Q: What stands out at the site this nanobody faces?

A: A tyrosine on a target helix, with a methionine and a phenylalanine along the same face and an aspartate next door. The target is a Lar family restriction alleviation protein from Streptomycetaceae. All structures and binding outcomes here are computed, not measured.

Q: The target sequence is: MQALKASWGDWMAAFQQRYDRLPRTAPDVRCPNCGARELNLTFCGLPADRVGYASFWCDGCLTGIHLSRCAVPDDVPMDSVHTPVEERTAHTPNYVLVWPTDEDE

The starting nanobody is: QVQLQESGGGLVQAGGSLRLSCAVSGISVSDAGVYWYRQAPGKQRELVAIIFTRGLLVYADSAKGRFTISRDNTKNTVYLQMDNLKPEDTAVYYCNAWYDGANYWGQGTQVTVSS

Predicted complex (target, then binder):
Amino acid sequence: MQALKASWGDWMAAFQQRYDRLPRTAPDVRCPNCGARELNLTFCGLPADRVGYASFWCDGCLTGIHLSRCAVPDDVPMDSVHTPVEERTAHTPNYVLVWPTDEDE
Amino acid sequence: QVQLQESGGGLVQAGGSLRLSCAVSGISVSDAGVYWYRQAPGKQRELVAIIFTRGLLVYADSAKGRFTISRDNTKNTVYLQMDNLKPEDTAVYYCNAWYDGANYWGQGTQVTVSS
């Protein structure tokens, strides 16, 4: 059993920092779990309706979060669920999910 | 000093609507991620909805299609519009702002939904 180091709150803080930089890169935002500069953020769903999900993970430790019910602003790129996976702009790996929990803040 | 003040709670019949407000002072609300949480007696605090600085909205499954989060920058206030309320929505609702590496909490507003 692998203990997770960073909390959901830590991941949400990193998510906010990374999201605020879009469409630019954010090399100064490190993984809250392992410290690596390997964070990835993608949105996928229904671009016409601007609804979908976000995947946010670190390639260094293969840990991250999933935000399943997003209303995505028009200026944020998103893939369509109707686009074949091989044609999408991002290729999301399997990663360990950190869940919202009853953690002290 | 950053301060948050919730308002708009109260007693409402099932199927009804309420709009909660989170008035923010000390910072511009447009510079913060603002979260709504709720906590019912004997239960753990749970996320309801988030509005991020650049307009990304996130909803918990429990809020599915019934709740809408929004922001009014001129009033420096975040809202939670709650429609089609159910008795299981009864809880104290808290707003939480995440700004510059720290988070801030309001004191909560009670929502009670009668059957």

How do they meet?

A: Numbering runs sequentially along each chain, without an antibody scheme. The tyrosine is target Y19, and the binder's CDR2 makes most of the contacts, both there and with the target's stretch from L67 to P73. Each variant is compared with the template, the best design so far.

Q: What does F52->K/R54->H do in CDR2?

A: It is predicted to bind far worse, with no reliable pose. Binder F52 rests on target M12, F15, Q16 and Y19, while R54 hydrogen-bonds to the target backbone at Y19, D20 and L22 and forms a salt bridge with D75. Lysine probably suits that largely nonpolar patch poorly, and histidine lacks arginine's reach.

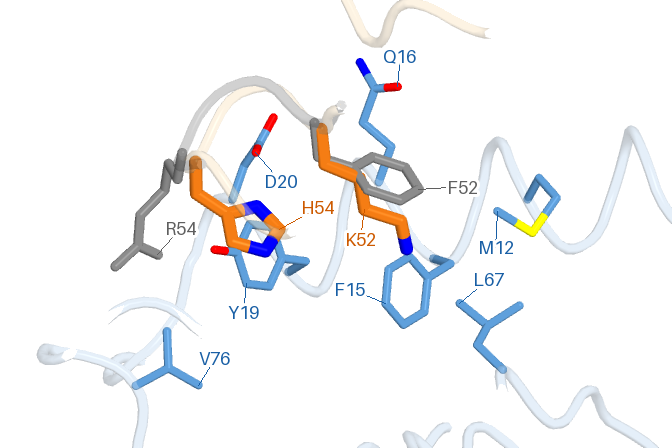
F52->K/R54->H overlaid on the template's pose near target M12, F15 and Y19, with old side chains gray, new ones orange and target residues blue. These views use one predicted model apiece and draw its polar contacts as dashes; the text counts only contacts that most of the models share.

Q: And F52->N/Y59->F/N103->L?

A: Predicted binding is again much worse, and the placement is uncertain. Binder Y59 pairs with target R69 through its backbone, which phenylalanine could also do, and N103 in CDR3 has no steady contact. That makes the small, polar asparagine at 52 the likeliest cause.

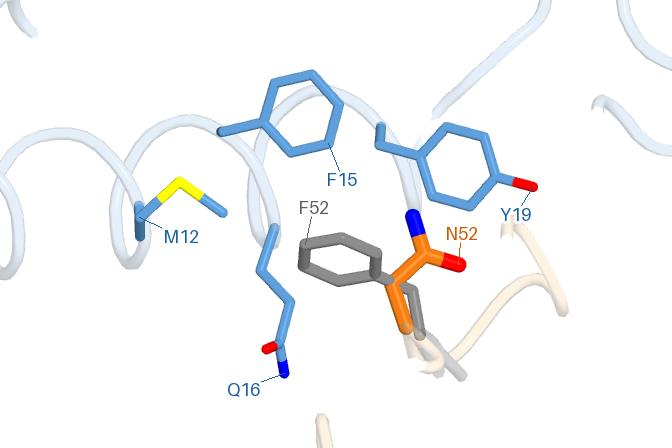
F52->N on the template's pose, beside target M12, F15, Q16 and Y19.

Q: How does D31->Q/G55->L/L57->H fare?

A: Far worse in the prediction, which finds no convincing complex. Binder D31 in CDR1 makes no lasting contact, G55 grazes target Y19, A71 and P73, and L57 lies against A71, backbone bonded to backbone. A side chain at 55 may crowd that spot or strain the CDR2 turn.

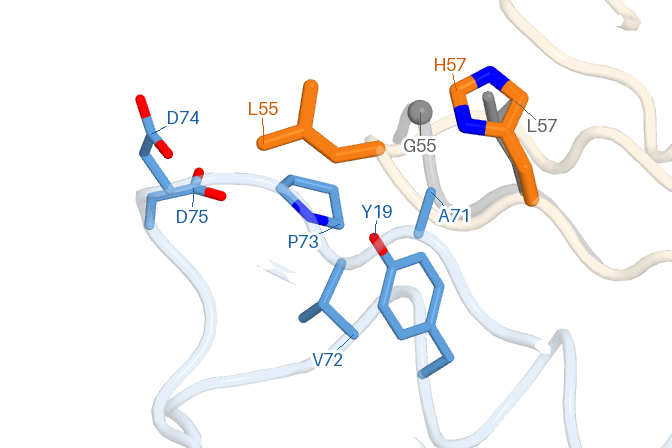
L57->H and G55->L on the template's pose, near target Y19, A71 and P73.

Q: What about R54->Y/G55->Y/N103->L?

A: This variant is predicted to bind much worse and has no dependable pose. Tyrosine at 54 cannot reproduce the salt bridge to target D75, and a ring replacing the glycine may not fit beside target P73.

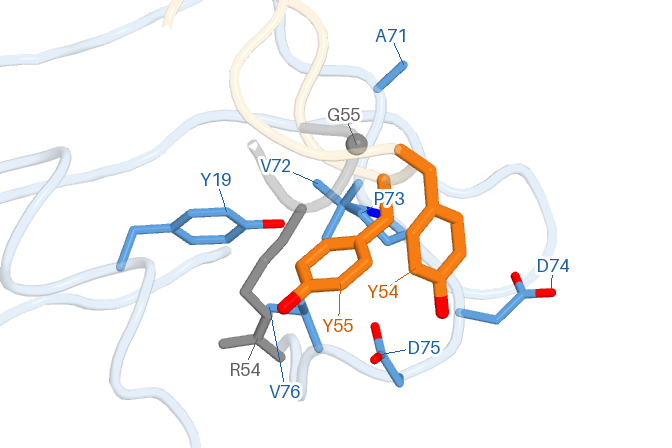
R54->Y and G55->Y on the template's pose, near target Y19, P73 and D75.

Q: What happens with Y35->L/Y59->E/N96->R?

A: It is predicted to bind far worse. Binder E59 gains a salt bridge with target R69, but the backbone pairing there disappears. L35 loses the tyrosine's light touch on target M12 and Q16, position 96 has no steady contact before or after, and framework Q44 leaves target D102. The new charge pair apparently cannot make up for the rest.

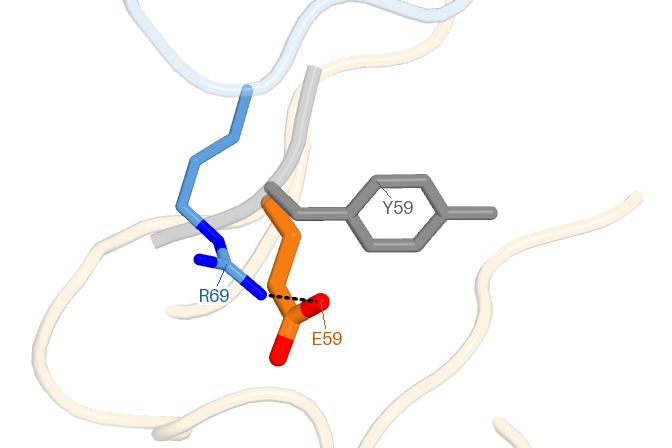
Y59->E beside target R69.

Q: And G33->A/R54->P?

A: Modelled binding falls sharply, leaving no trustworthy pose. Binder G33 only brushes target Q16. Proline at 54 removes arginine's charge and hydrogen-bond donors and constrains the loop, any of which could be costly.

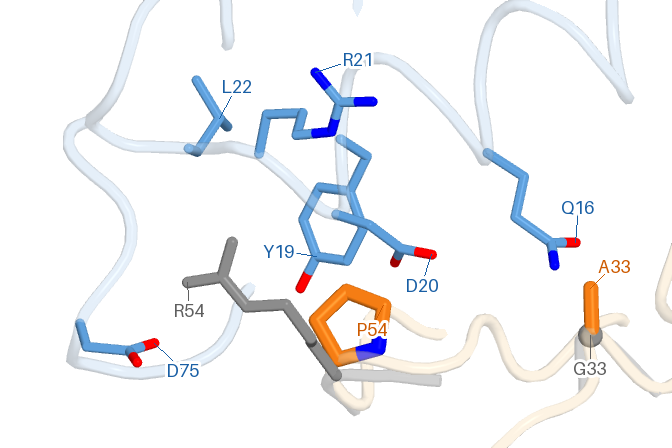
R54->P and G33->A on the template's pose, near target Q16, Y19, D20 and D75.

Q: What comes of G33->N/I50->V?

A: Much worse predicted binding, with the nanobody's position unresolved. Binder G33 and I50 only skim target Q16 and M12 respectively, so the contacts do not explain a loss this large.

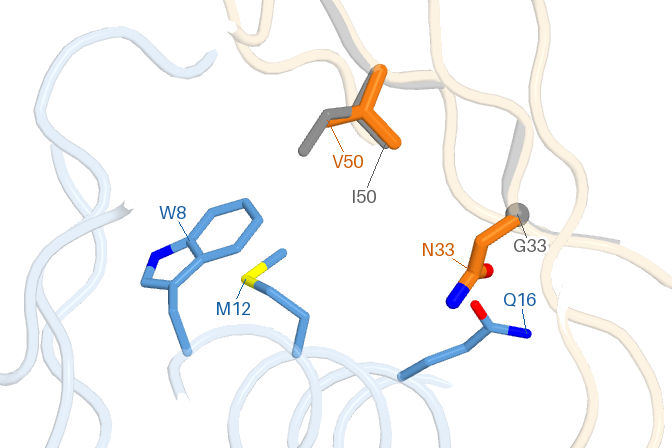
I50->V and G33->N on the template's pose, near target W8, M12 and Q16.

Q: How about I50->F/F52->M/G55->Y?

A: The prediction is far worse, and no pose is credible. Methionine keeps position 52 nonpolar but gives up the flat ring against target F15 and Y19. Bulky rings also arrive at 50 and 55, where contact is only glancing, so crowding may contribute.

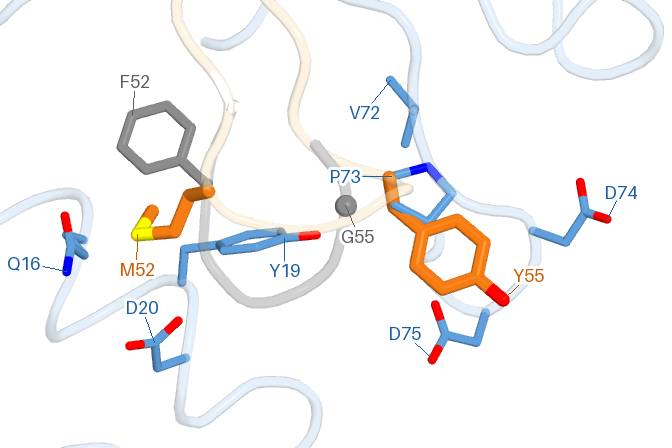
F52->M and G55->Y on the template's pose, near target Q16, Y19 and P73.

Q: What does D31->T/F52->I/Y59->K give?

A: A variant expected to bind much worse, without a settled pose. Branched isoleucine may cover the target helix less well than phenylalanine, and lysine at 59 would put a positive charge near target R69, which already has binder K64 close by.

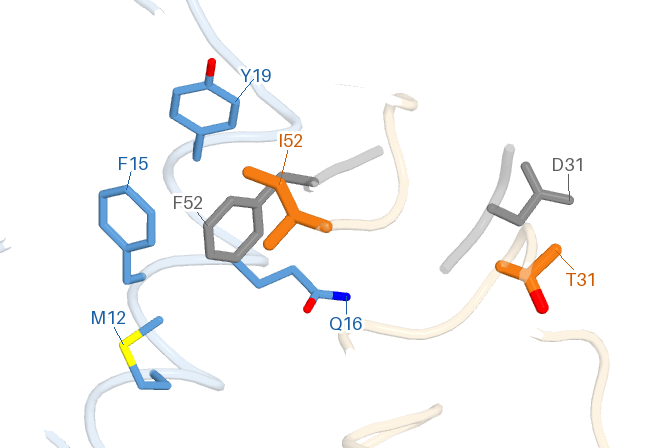
F52->I and D31->T, with target M12, F15, Q16 and Y19.

Q: And F52->L/L56->F?

A: It is predicted to bind worse. Binder L52 keeps target F15 and Q16 but loses M12 and Y19. Binder L56 sits among target F15, Y19, F43, C70, V72 and P73; phenylalanine adds L67 but drops V72 and a hydrogen bond to Y19. Binder Y35, V58 and W98 gain contacts with target Q16, C70 and G9 respectively, yet the looser hold on Y19 may matter more.

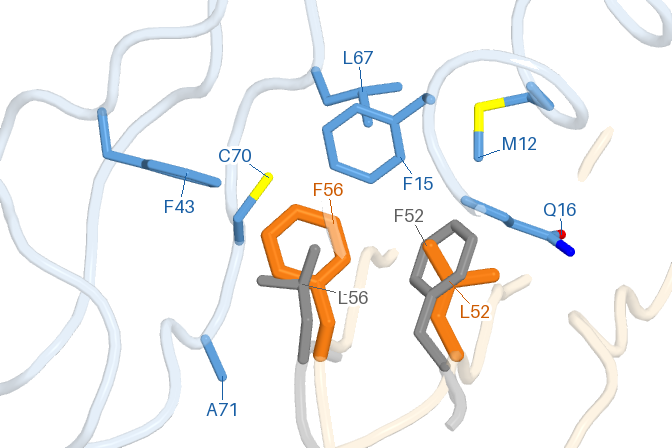
L56->F and F52->L among target M12, F15, F43, L67 and C70.

Q: What does T53->S/N103->S do?

A: This one is predicted to bind better, and it becomes the template. Serine at 53 keeps threonine's hydrogen bond to target D20 while shedding a methyl group, and position 103 still has no steady contact. The contacts offer no clear reason for the gain, and neither mutation appears alone.

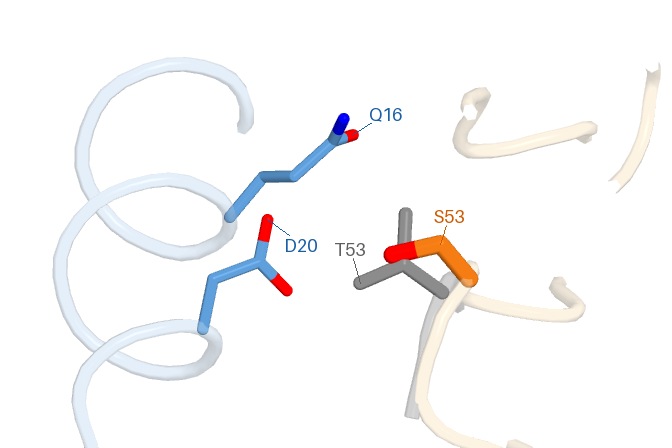
T53->S beside target Q16 and D20.

Q: On that template, what about F52->I/G55->Y?

A: Predicted binding is far worse, and the docking is unreliable. Binder F52 here lies on target F15, Q16 and Y19. Losing its ring, or filling the space at 55 beside target Y19 and P73, could each be responsible.

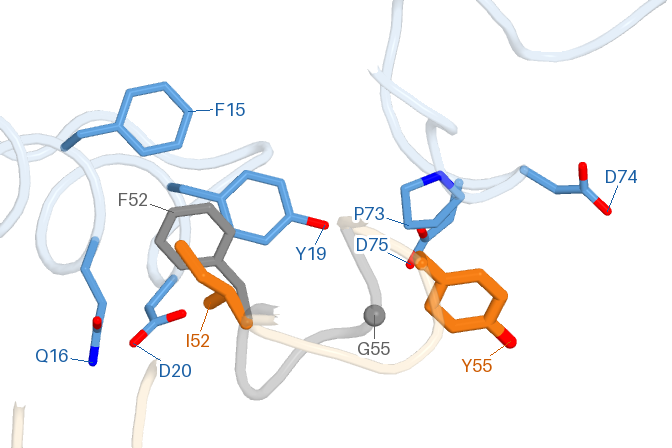
F52->I and G55->Y on the template's pose, near target F15, Y19 and P73.

Q: And F52->H/R54->F?

A: It too is predicted to bind much worse, with no firm placement. Histidine is a smaller, more polar ring for the patch around target F15. Phenylalanine at 54 can supply neither arginine's side-chain hydrogen bonds nor its salt bridge to target D75.

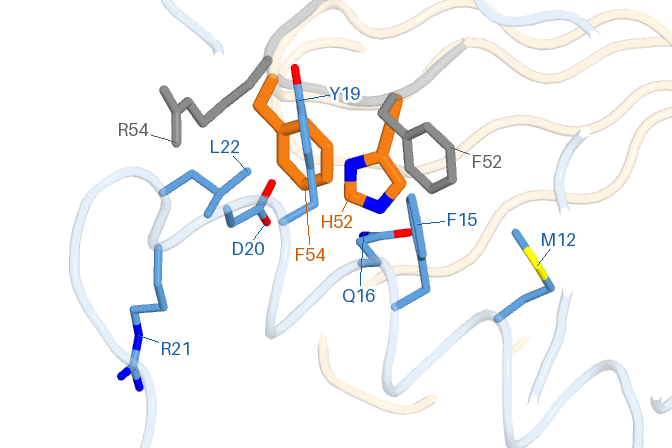
R54->F and F52->H on the template's pose, near target F15, Y19, D20 and L22.

Q: How does D31->E/Y35->R in CDR1 turn out?

A: Far worse for predicted binding, in a shifted pose. Binder Y35 rests on target M12, whereas arginine hydrogen-bonds to Q16 and the backbone of A13. E31 has no steady contact. Binder L47, I50 and F52 pick up target G9, M12 and D20 respectively, but R54 loses its hydrogen bonds with Y19 and its packing on D20. The new bonds may come at the expense of CDR2's seating.

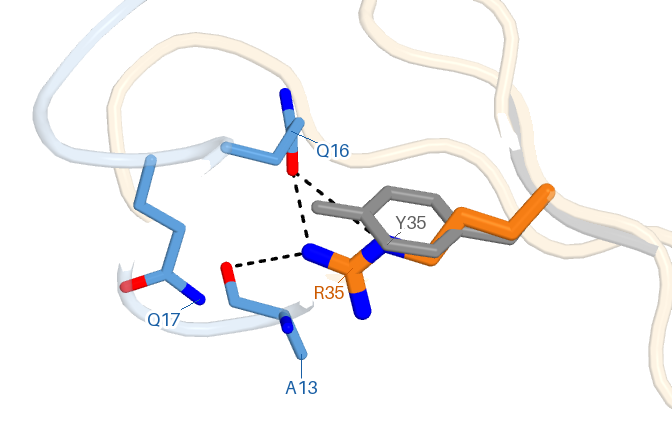
Y35->R near target A13, Q16 and Q17, with the old binder laid onto the new pose.

Q: What about A32->T/F52->Y?

A: The model expects much worse binding and cannot place the nanobody with confidence. Binder A32 only grazes target Q16. Tyrosine adds just a hydroxyl at 52, which may lack room or a partner against the helix, though the larger threonine could also be at fault.

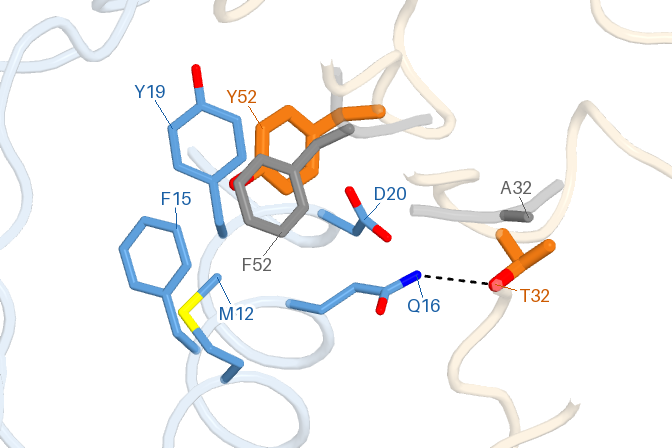
F52->Y and A32->T on the template's pose, near target F15, Q16 and Y19.

Q: And V34->T/L57->T/D100->G?

A: Binding is predicted to be far worse, with no clear pose. Of these binder positions, only L57 steadily touches the target, at A71. Threonine may pack less well there, or the other mutations may disturb the nanobody's own structure.

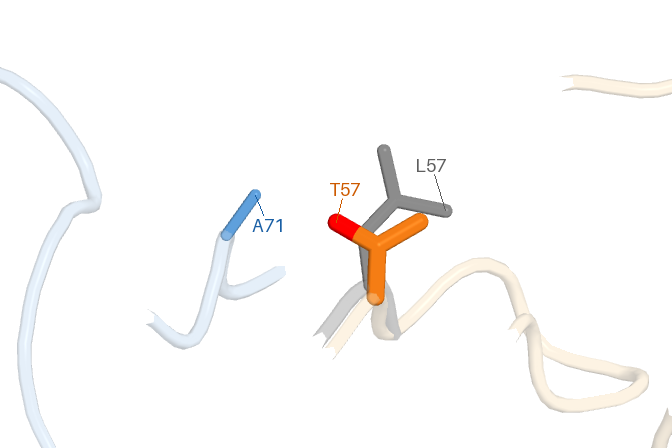
L57->T beside target A71.

Q: What does I50->L/S53->Q/W98->R do?

A: It is predicted to bind better and takes over as the template. The pose shifts. Binder L50 presses on target Q16, where isoleucine only skimmed M12. Q53 lies against target D20 and hydrogen-bonds to it through its own backbone. In CDR3, R98 keeps tryptophan's contact with target A13 but loses the bond to Q16. Binder Y35 moves from target M12 to A13 and hydrogen-bonds to Q16, and L47 gains G9.

Closer packing along the helix may explain the gain, though no single mutation can be credited. R54 loses its hydrogen bonds with target Y19 here too, so that loss alone cannot explain the result with D31->E/Y35->R.

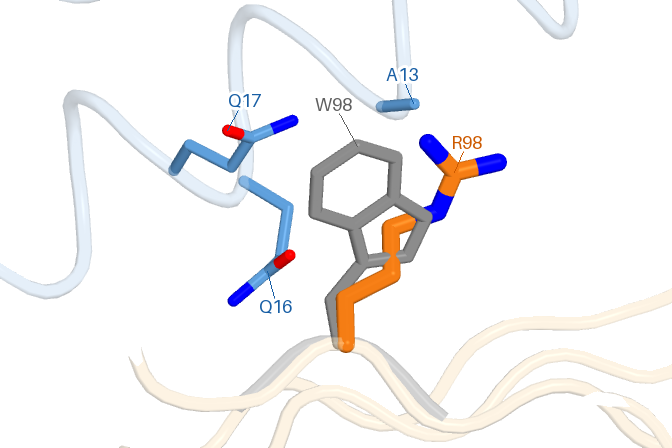
W98->R near target A13, Q16 and Q17, with the old binder laid onto the new pose.

Q: Which design is best overall?

A: That one, carrying I50->L/T53->Q/W98->R/N103->S relative to the start. It is predicted to bind far better than the starting nanobody, with moderate confidence in the interface. Its sequence is: QVQLQESGGGLVQAGGSLRLSCAVSGISVSDAGVYWYRQAPGKQRELVALIFQRGLLVYADSAKGRFTISRDNTKNTVYLQMDNLKPEDTAVYYCNARYDGASYWGQGTQVTVSS

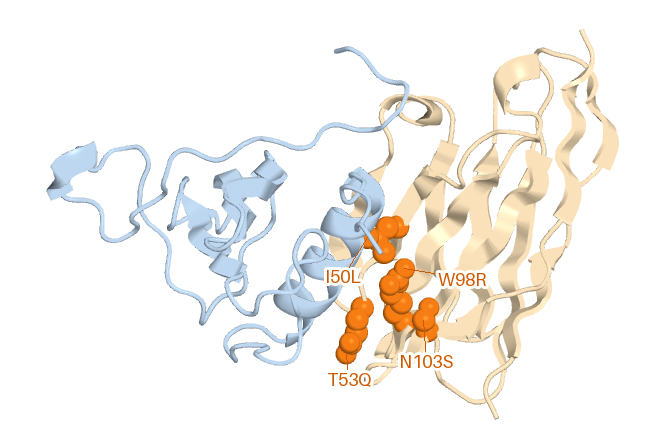
The final complex, with the target pale blue, the binder pale orange and side chains that differ from the start as orange spheres.

Q: So what does this target want from a binder?

A: The predictions favor covering the helical face from target W8 to D20. Binder F52 sits at the center, across target M12, F15, Q16, Y19 and D20. Beside it, arginine at 54 packs on target Y19, D20 and P73 and bonds to the backbone of L22, while leucine at 56 rests on Y19. Binder Y35 and L50 engage target Q16, Q53 meets D20, and R98 touches A13. The nonpolar L47, V58 and A60 gather around target W8.

They disfavor replacing binder F52 or R54, even with similar residues, or putting bulk at G55. Every such variant is predicted to bind worse, although each carries other mutations too. Positions 53 and 98 accept quite different side chains, while a new salt bridge or hydrogen bond does not by itself ensure better predicted binding.